# Editing a minibinder against a sugar phosphate isomerase/epimerase

The target was a sugar phosphate isomerase/epimerase from unclassified Burkholderiales.

Target sequence: MNLRCDFSADLPGAPATAQTIAQIVLSPRMPYALREWRRMAASAQAAGFEVSTWRDPRVPEAEWQAAVGVAELPELRTAPILPMELAKACGVLNHAPATVLARCGHGHPWPILGVMPDAAWLQLLDARRIDLEQVPCP

Starting binder: MSEFLKFLDELEKLVSPTAKAVLKEKRKEYIKVVEEGYDVEEYFSIEVLKKEFEHNAKFHPEIYIKGDSKKFFDFLRRN

Backbone model:
């Protein structure tokens, strides 16, 4: 019932981390999402987040590989698939790129949905980092 | 015109210039998804967008709201 939406901590084999994480869910069926991913990821890194990128589970492997190839984003070829039930529970199936900012096994309760111009993106990243730094780590 | 685009048109009247730029990106993405022939209901949700904007504007009104915040929140909470 209390899903935390720190994707790696919610899956087997990955411990929670005190590092703030920007967890970006992508769909190649939202072509502007792939085009803007590198910029949004770089801005999140500059804001102090480690970026973790995940595939929309509705996208077949061949479609993903073709799209990341066309977009010239080889760093995305091995992005993990987000399980459907986790994607639904965390509200990230709509408006890709969909971002959950997380820390210490807890995702921020409000996902950031869609391509974000840098002015809005950087402001939200900074505000959410402050919120997340208040989360106690086990 | 789709209900999603009509919703964006109305919301755009109530948001800051920064949030307006966000809505312009959502409009572009919606149009592209329609052009590619995908089921737009799988990728866009008015209810999810309402929740996103309501939550974000509650904690960061200076990023999202232009002018009267009551009108903004009343619009988002309206069915």
């Amino acid at each position: 019932m209390n899903l935390r939406c720190d994707f790696s901590a919610d899956l087997p084999g990955a411990p929670a981390t005190a590092q703030t994480i920007a967890q970006i869910v992508l769909s190649p069926r939202m072509p502007y999402a792939l085009r803007e991913w590198r910029r949004m990821a770089a801005s999140a890194q500059a804001a102090g987040f480690e970026v973790s990128t995940w595939r929309d589970p509705r996208v077949p492997e061949a479609e993903w590989q073709a799209a990341v190839g066309v977009a010239e984003l080889p760093e995305l070829r091995t992005a993990p698939i987000l399980p459907m039930e986790l994607a639904k529970a965390c509200g990230v199936l709509n408006h890709a790129p969909a971002t959950v900012l997380a820390r210490c096994g807890h995702g921020h309760p409000w996902p950031i949905l869609g391509v974000m111009p840098d002015a809005a993106w950087l402001q939200l990243l900074d505000a959410r980092r402050i919120d997340l730094e208040q989360v106690p780590c086990p | 015109m789709s209900e999603f685009l009509k919703f964006l048109d109305e919301l755009e009247k109530l948001v800051s210039p920064t949030a307006k730029a966000v809505l312009k990106e959502k409009r572009k993405e919606y149009i592209k998804v329609v052009e590619e022939g995908y089921d737009v209901e799988e990728y866009f949700s008015i209810e999810v967008l309402k929740k996103e904007f309501e939550h974000n504007a509650k904690f960061h009104p200076e990023i999202y709201i232009k002018g009267d915040s009551k009108k903004f929140f009343d619009f988002l909470r309206r069915n």

Every structure and outcome here was predicted by computer, and none was measured.

## Step 1: Leu49→Ile

Leu49, in the binder's third helix, only grazed the target's His95. Swapping it for isoleucine appeared to have essentially no effect on predicted binding, so the starting design remained the current lead.

Ile49 sat more firmly against His95, but the binder's Phe59 and His60 lost their packing with target Trp110 and Leu124, respectively. The gain and losses may have cancelled out.

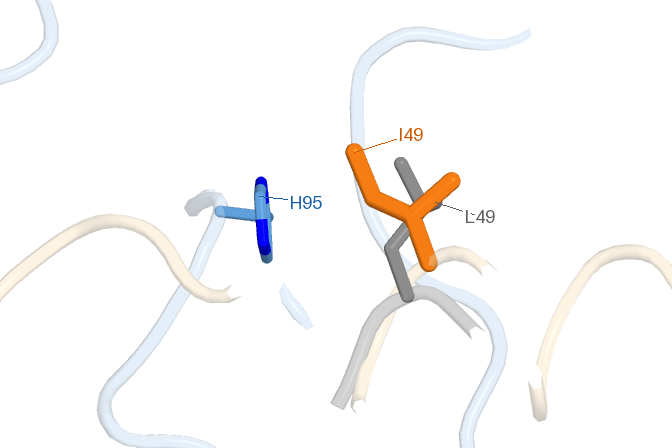
Leu49→Ile beside target His95, with the old side chain in gray, the new one in orange and target residues in blue. The close-ups each come from a single predicted structure, whose polar contacts are dashed; some don't hold up in repeat predictions, and the text doesn't count them.

## Step 2: Glu29→Arg + Ile63→Leu

Glu29, in binder helix 2, rested on target Met30 and Tyr32, while the binder's loop residue Ile63 met target Gln123 and Leu124. Against the current lead, the pair was predicted to make a poorer binder, and it was dropped.

The variant could not be placed reliably on the target, so its contacts offered no explanation, and neither edit could be singled out.

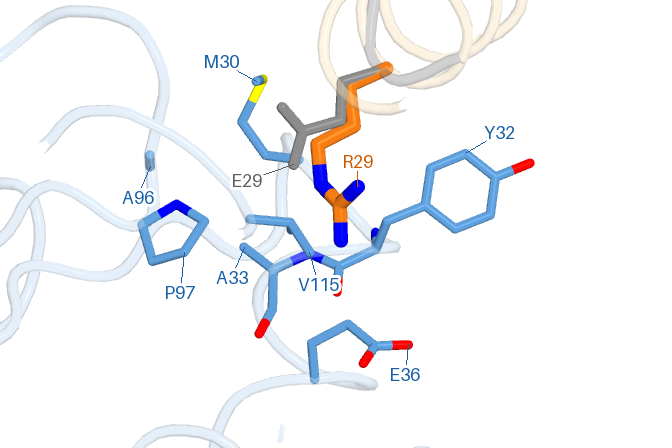
Glu29→Arg, overlaid on the earlier design's pose, near target Met30, Tyr32 and Glu36.

## Step 3: Lys32→Ile + Val33→Ala

In binder helix 2, Lys32 lay against target Pro31, and its neighbour Val33 brushed target Arg29 and Met30. Here the two edits raised predicted binding, and both were carried forward.

Ile32 kept the Pro31 contact, and Ala33 lightly touched the same ring. The binder's Tyr38 also reached Pro31, and its Glu52 gained packing and a hydrogen bond with target His95. A compact, nonpolar surface may suit the proline, though neither edit was tried alone.

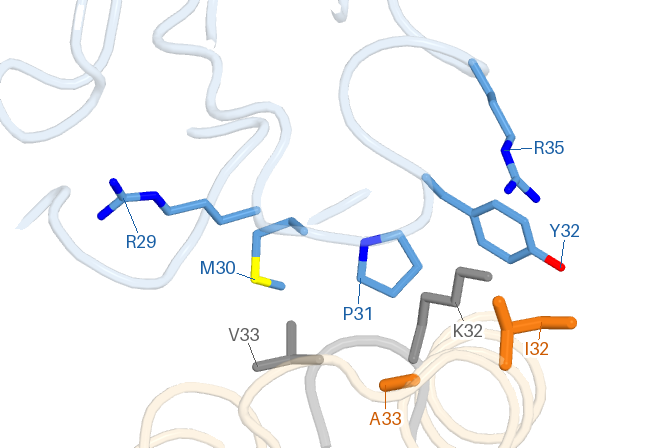
Lys32→Ile + Val33→Ala with target Arg29, Met30, Pro31, Tyr32 and Arg35.

## Step 4: Glu29→Asp + Tyr43→Ile

The binder's Glu29 now leaned on target Tyr32. Its Tyr43, in the loop after helix 2, touched target Arg29, Met30 and Asn94. In the prediction, these edits appeared to impair binding, and they were not kept.

Asp29 stayed on Tyr32 and formed a salt bridge with target Arg35, while Ile43 met target Met30 and Pro31 but missed Arg29 and Asn94. Binder helix 3 also lost hydrogen bonds to target His95 and Leu113. The new charge pair apparently could not offset those losses.

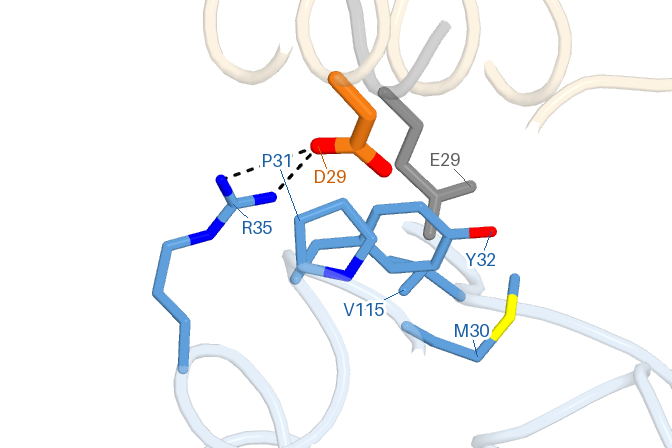
Glu29→Asp with target Met30, Pro31, Tyr32 and Arg35.

## Step 5: Ala21→Leu

Ala21, in binder helix 2, made only glancing contact with target Pro117. Compared with the current lead, Ala21→Leu was predicted to give a much better binder, and the variant took its place.

Leu21 merely skimmed target Pro117 and Ala119, which hardly explained so large a gain. Elsewhere, binder Glu29 gained a hydrogen bond to the backbone of target Tyr32, binder Glu42 gained one to target Asn94, and binder Asn56 settled against target Leu113. The larger side chain may have adjusted how the whole binder sat.

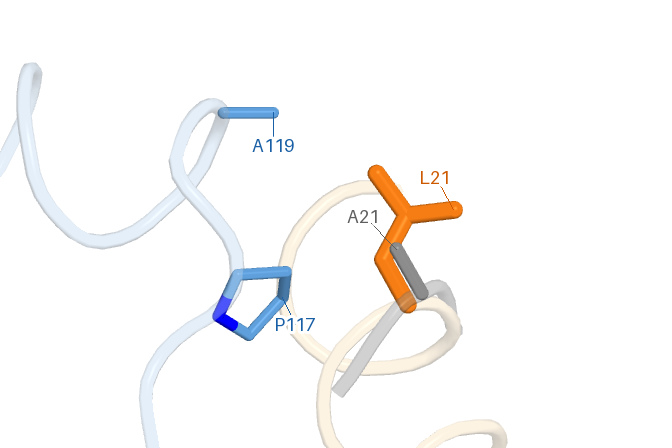
Ala21→Leu beside target Pro117 and Ala119.

## Step 6: Thr18→Ile

Thr18, early in binder helix 2, touched target Ala120 and hydrogen-bonded to target Gln123. Here isoleucine sharply lowered predicted binding, so threonine stayed.

Ile18 still reached Ala120, but it had no hydroxyl to offer Gln123. The salt bridge between binder Glu62 and target Arg128 also disappeared. These polar links probably mattered more than the packing that helix 3 gained on target Trp110 and His108.

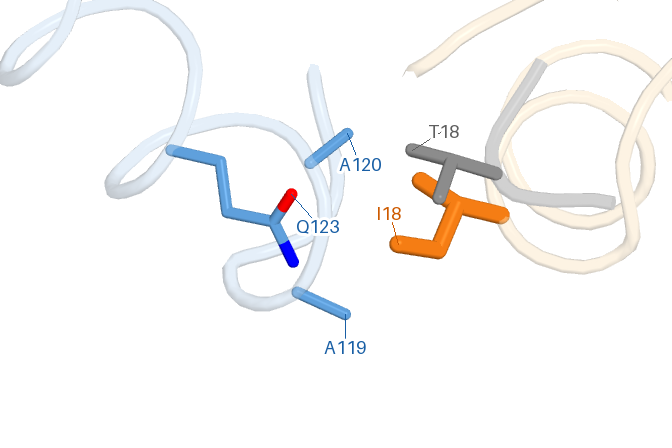
Thr18→Ile with target Ala119, Ala120 and Gln123.

## Step 7: Phe44→Val

The binder's loop residue Phe44 covered target Met30 and Pro31. Changing it to valine appeared to weaken modelled binding, and the edit was set aside.

Val44 reached only Pro31. Binder Ile32 came off that proline, and binder Glu29 and Asn56 lost the contacts gained in step 5. Valine is also hydrophobic, but it was probably too short to fill in for the aromatic ring.

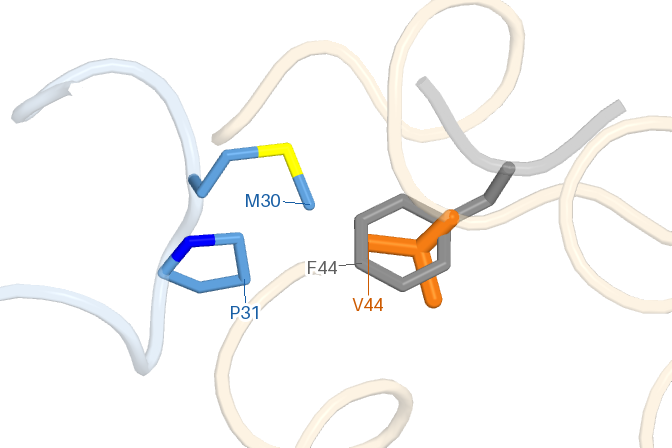
Phe44→Val beside target Met30 and Pro31.

## Step 8: His55→Thr

His55, in binder helix 3, rested on Pro111 and Leu113 in a target strand. Against the current lead, His55→Thr was predicted to yield a better binder, and it was adopted.

Thr55 touched the same residues. Binder Tyr64 gained contact with target Leu124, while binder Val22 left target Pro117. A smaller side chain may fit the strand more comfortably, but the contacts gave no clear reason.

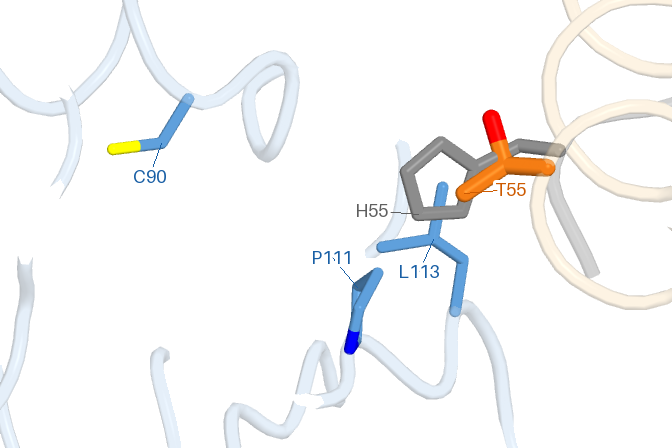
His55→Thr with target Cys90, Pro111 and Leu113.

## Step 9: Glu29→Asp

By now the binder's Glu29 lay against target Pro31 and Tyr32 and hydrogen-bonded to the Tyr32 backbone. Here aspartate on its own lowered predicted binding, leaving the current lead in place.

Asp29 retained only the packing with Tyr32. Binder Ile32 and Ala33 slipped off Pro31, and binder Glu36 lost its salt bridge to target Arg35. Because the charge was unchanged, the likely problem was reach: aspartate is one carbon shorter.

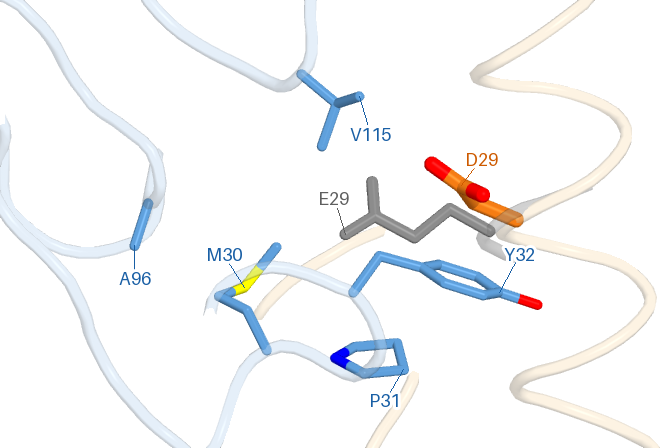
Glu29→Asp near target Met30, Pro31 and Tyr32.

## Step 10: Glu36→Gln + Tyr43→Asn

Glu36, in binder helix 2, paired with target Arg35, and binder Tyr43 spanned target Arg29, Met30 and Asn94. The double edit appeared to impair computed binding and was discarded.

Neither new residue held a stable contact with the target, and binder Glu29 and Ile32 drew away from target Pro31. Removing the charge, removing the ring or both could have been responsible.

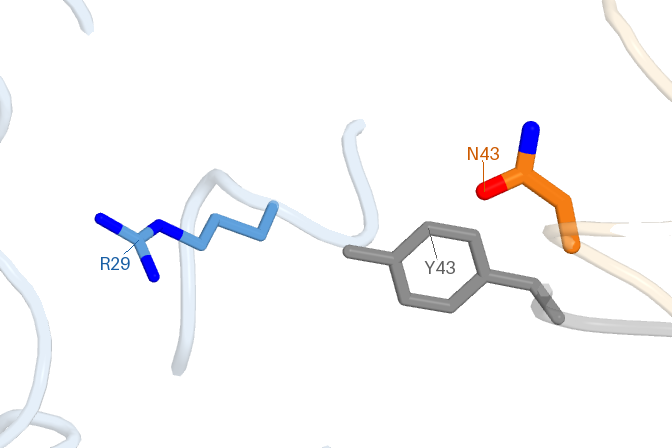
Tyr43→Asn near target Arg29, with the old binder overlaid on the new pose.

## Step 11: Glu42→Leu

The binder's loop residue Glu42 formed a salt bridge with target Arg58 and held target Asn94 through packing and through backbone and side-chain hydrogen bonds. Relative to the current lead, Glu42→Leu was predicted to make a far poorer binder, and it was rejected.

No trustworthy bound arrangement emerged, so the new contacts were unknown. Leucine's side chain can form neither salt bridges nor hydrogen bonds, suggesting that the edit removed a polar anchor.

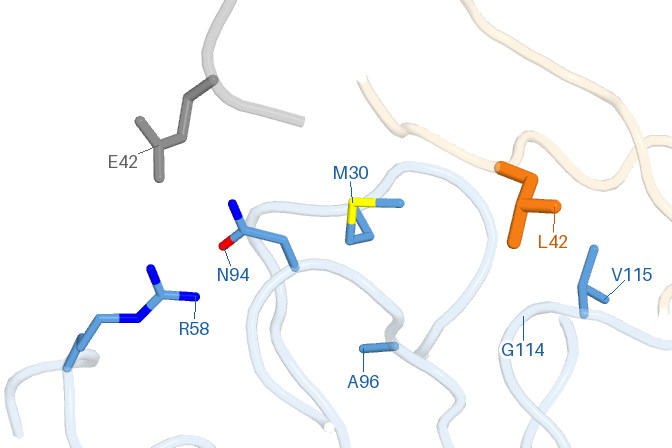
Glu42→Leu, overlaid on the earlier design's pose, near target Met30, Arg58 and Asn94.

## Step 12: Tyr43→Ser

This step changed only the binder's Tyr43, which lay across target Arg29, Met30 and Asn94. Here serine greatly lowered predicted binding, and tyrosine was retained.

Ser43 touched target Met30 and Pro31 but not Arg29 or Asn94, and binder Glu29 and Ile32 lost their hold on Pro31. Serine has a hydroxyl too, so the likely missing ingredient was the long, broad ring.

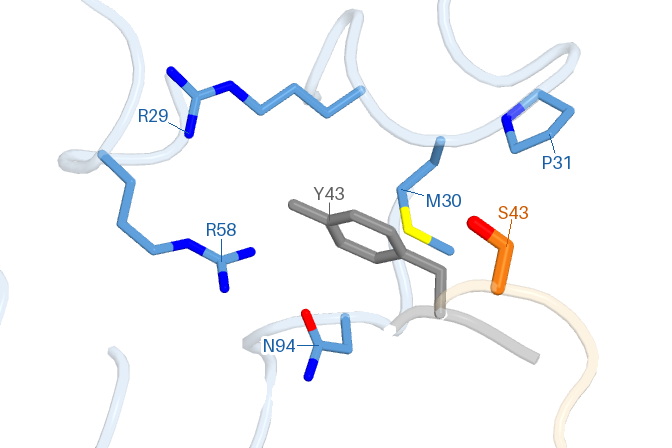
Tyr43→Ser with target Arg29, Met30, Pro31, Arg58 and Asn94.

## Step 13: Val48→His + Lys51→Thr

In binder helix 3, Val48 met target Asn94 and Lys51 met target His95. Together, the edits appeared to impair predicted binding severely, and neither was kept.

His48 hydrogen-bonded to the Asn94 backbone, and both new residues touched His95. Yet binder Glu29 and Ile32 lost contacts around target Pro31 and Tyr32. One or both edits may have shifted the binder at the expense of helix 2.

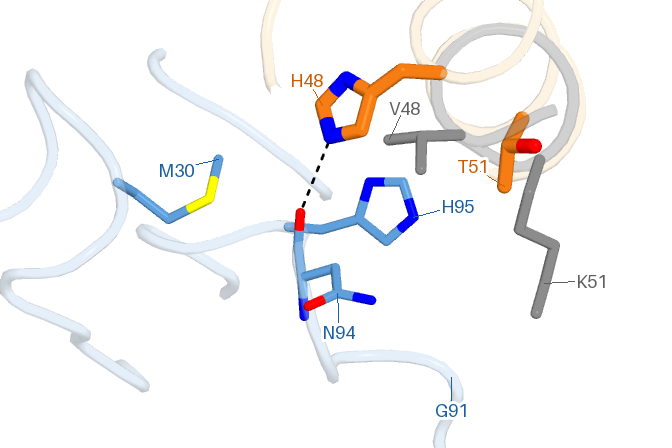
Val48→His + Lys51→Thr with target Met30, Gly91, Asn94 and His95.

## Step 14: Thr18→Lys + Tyr43→Leu

Binder Thr18 engaged target Ala120 and Gln123, while binder Tyr43 contacted target Arg29, Met30 and Asn94. Against the current lead, this pair was predicted to give a much poorer binder, and it went no further.

Lys18 preserved a hydrogen bond to Gln123 but left Ala120, and Leu43 reached only target Pro31. The binder's Glu25 also came close to the target's like-charged Glu36. Losing the tyrosine was a plausible cause given step 12, but lysine's share could not be separated.

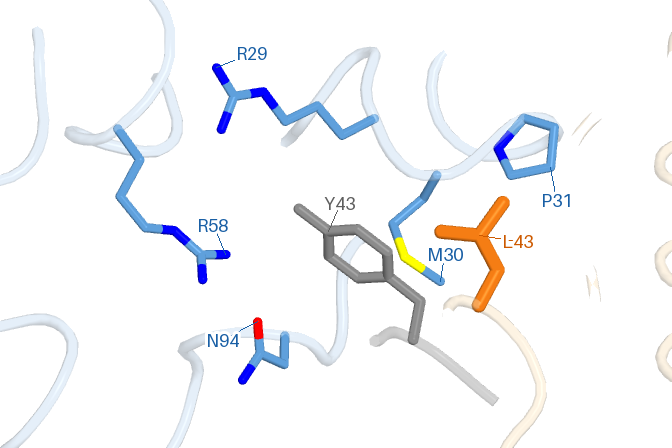
Tyr43→Leu with target Arg29, Met30, Pro31 and Asn94.

## Step 15: Glu52→Asp

Glu52, in binder helix 3, lay against target His95 and Leu113 and hydrogen-bonded to the histidine. Here the shorter acid lowered modelled binding, so glutamate stayed.

Asp52 kept Leu113 but traded His95 for a hydrogen bond to target Trp110. Binder Glu42 also lost its hydrogen bonds to target Asn94. Switching partners may have drawn the binder toward Trp110 and away from the target's Asn94–His95 loop.

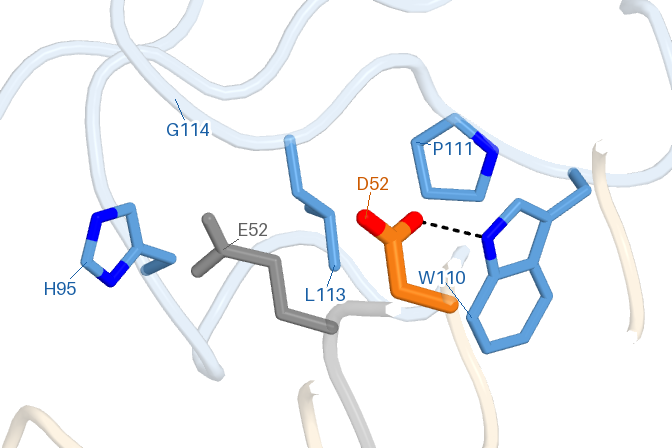
Glu52→Asp with target His95, Trp110 and Leu113.

## Step 16: Ala33→Gly

Ala33, in binder helix 2, now nestled against target Pro31. Removing its methyl group appeared to weaken predicted binding greatly, and the edit was dropped.

Gly33 had no lasting target contact, binder Glu29 and Ile32 also left Pro31, and binder Glu25 approached target Glu36. Glycine probably left a gap, and its flexibility may have loosened the helix.

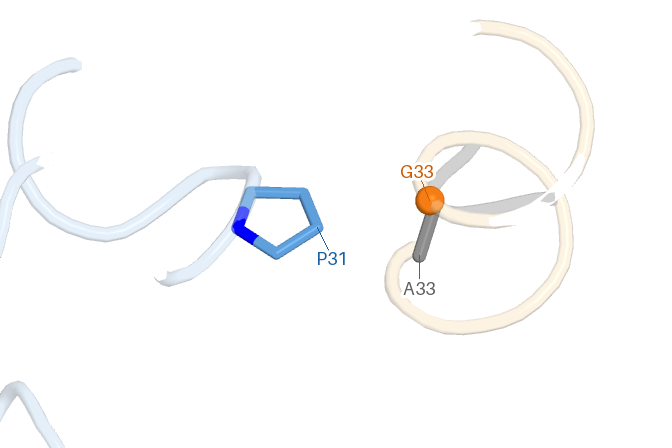
Ala33→Gly beside target Pro31.

## Step 17: Glu36→Thr + His60→Gln

Binder Glu36 formed the salt bridge with target Arg35. The binder's loop residue His60 sat among target Trp110, Ile112, Leu124 and Arg128, hydrogen-bonding to Arg128 and the backbone of target Pro111. Against the current lead, the pair was predicted to make a far poorer binder, and it was not adopted.

The variant's position on the target was too uncertain to interpret. Glutamine may not fill the space of the histidine ring, but losing the acid at binder position 36 could also have been to blame.

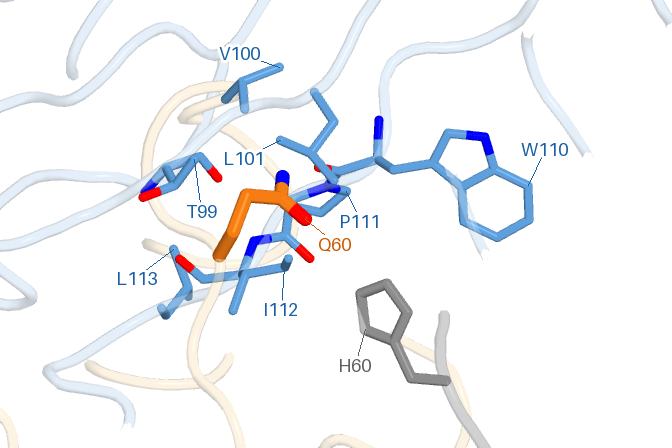
His60→Gln, overlaid on the earlier design's pose, near target Trp110, Pro111, Ile112 and Leu113.

## The best design

The best design carried Ala21→Leu + Lys32→Ile + Val33→Ala + His55→Thr. It was predicted to bind far better than the start, with a confidently modelled interface.

Final sequence: MSEFLKFLDELEKLVSPTAKLVLKEKRKEYIIAVEEGYDVEEYFSIEVLKKEFETNAKFHPEIYIKGDSKKFFDFLRRN

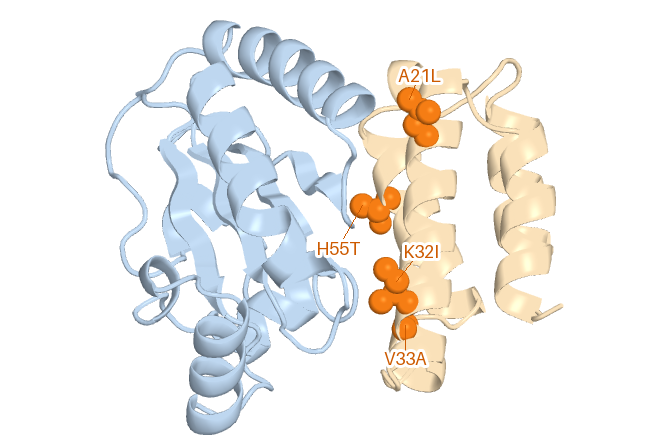
The final complex, with the target in pale blue, the binder in pale orange and side chains that differ from the start as orange spheres.

## What this target wants from a binder

The predictions favored close packing around the target's Arg29–Tyr32 stretch. On the binder, that meant aromatic rings at 43 and 44, nonpolar Ile32 and Ala33, and a glutamate at 29 long enough to reach the target's backbone. Contacts with target Pro31 vanished in many poorer variants, even after distant edits.

They also favored specific polar partners: binder Glu42 with target Arg58 and Asn94, binder Glu52 with target His95, and binder Thr18 with target Gln123. Binder Glu36 and His60 looked worth keeping, though each was changed only alongside another edit. Leucine was preferred to alanine at binder position 21, at the edge of the interface, and threonine to histidine at 55, against the target's strand.

The predictions argued against shortening the binder's glutamates at 29 and 52, shrinking its rings at 43 and 44, making 18 or 42 hydrophobic, and putting glycine at 33. A new salt bridge or hydrogen bond at an edited site was not enough when established contacts gave way elsewhere.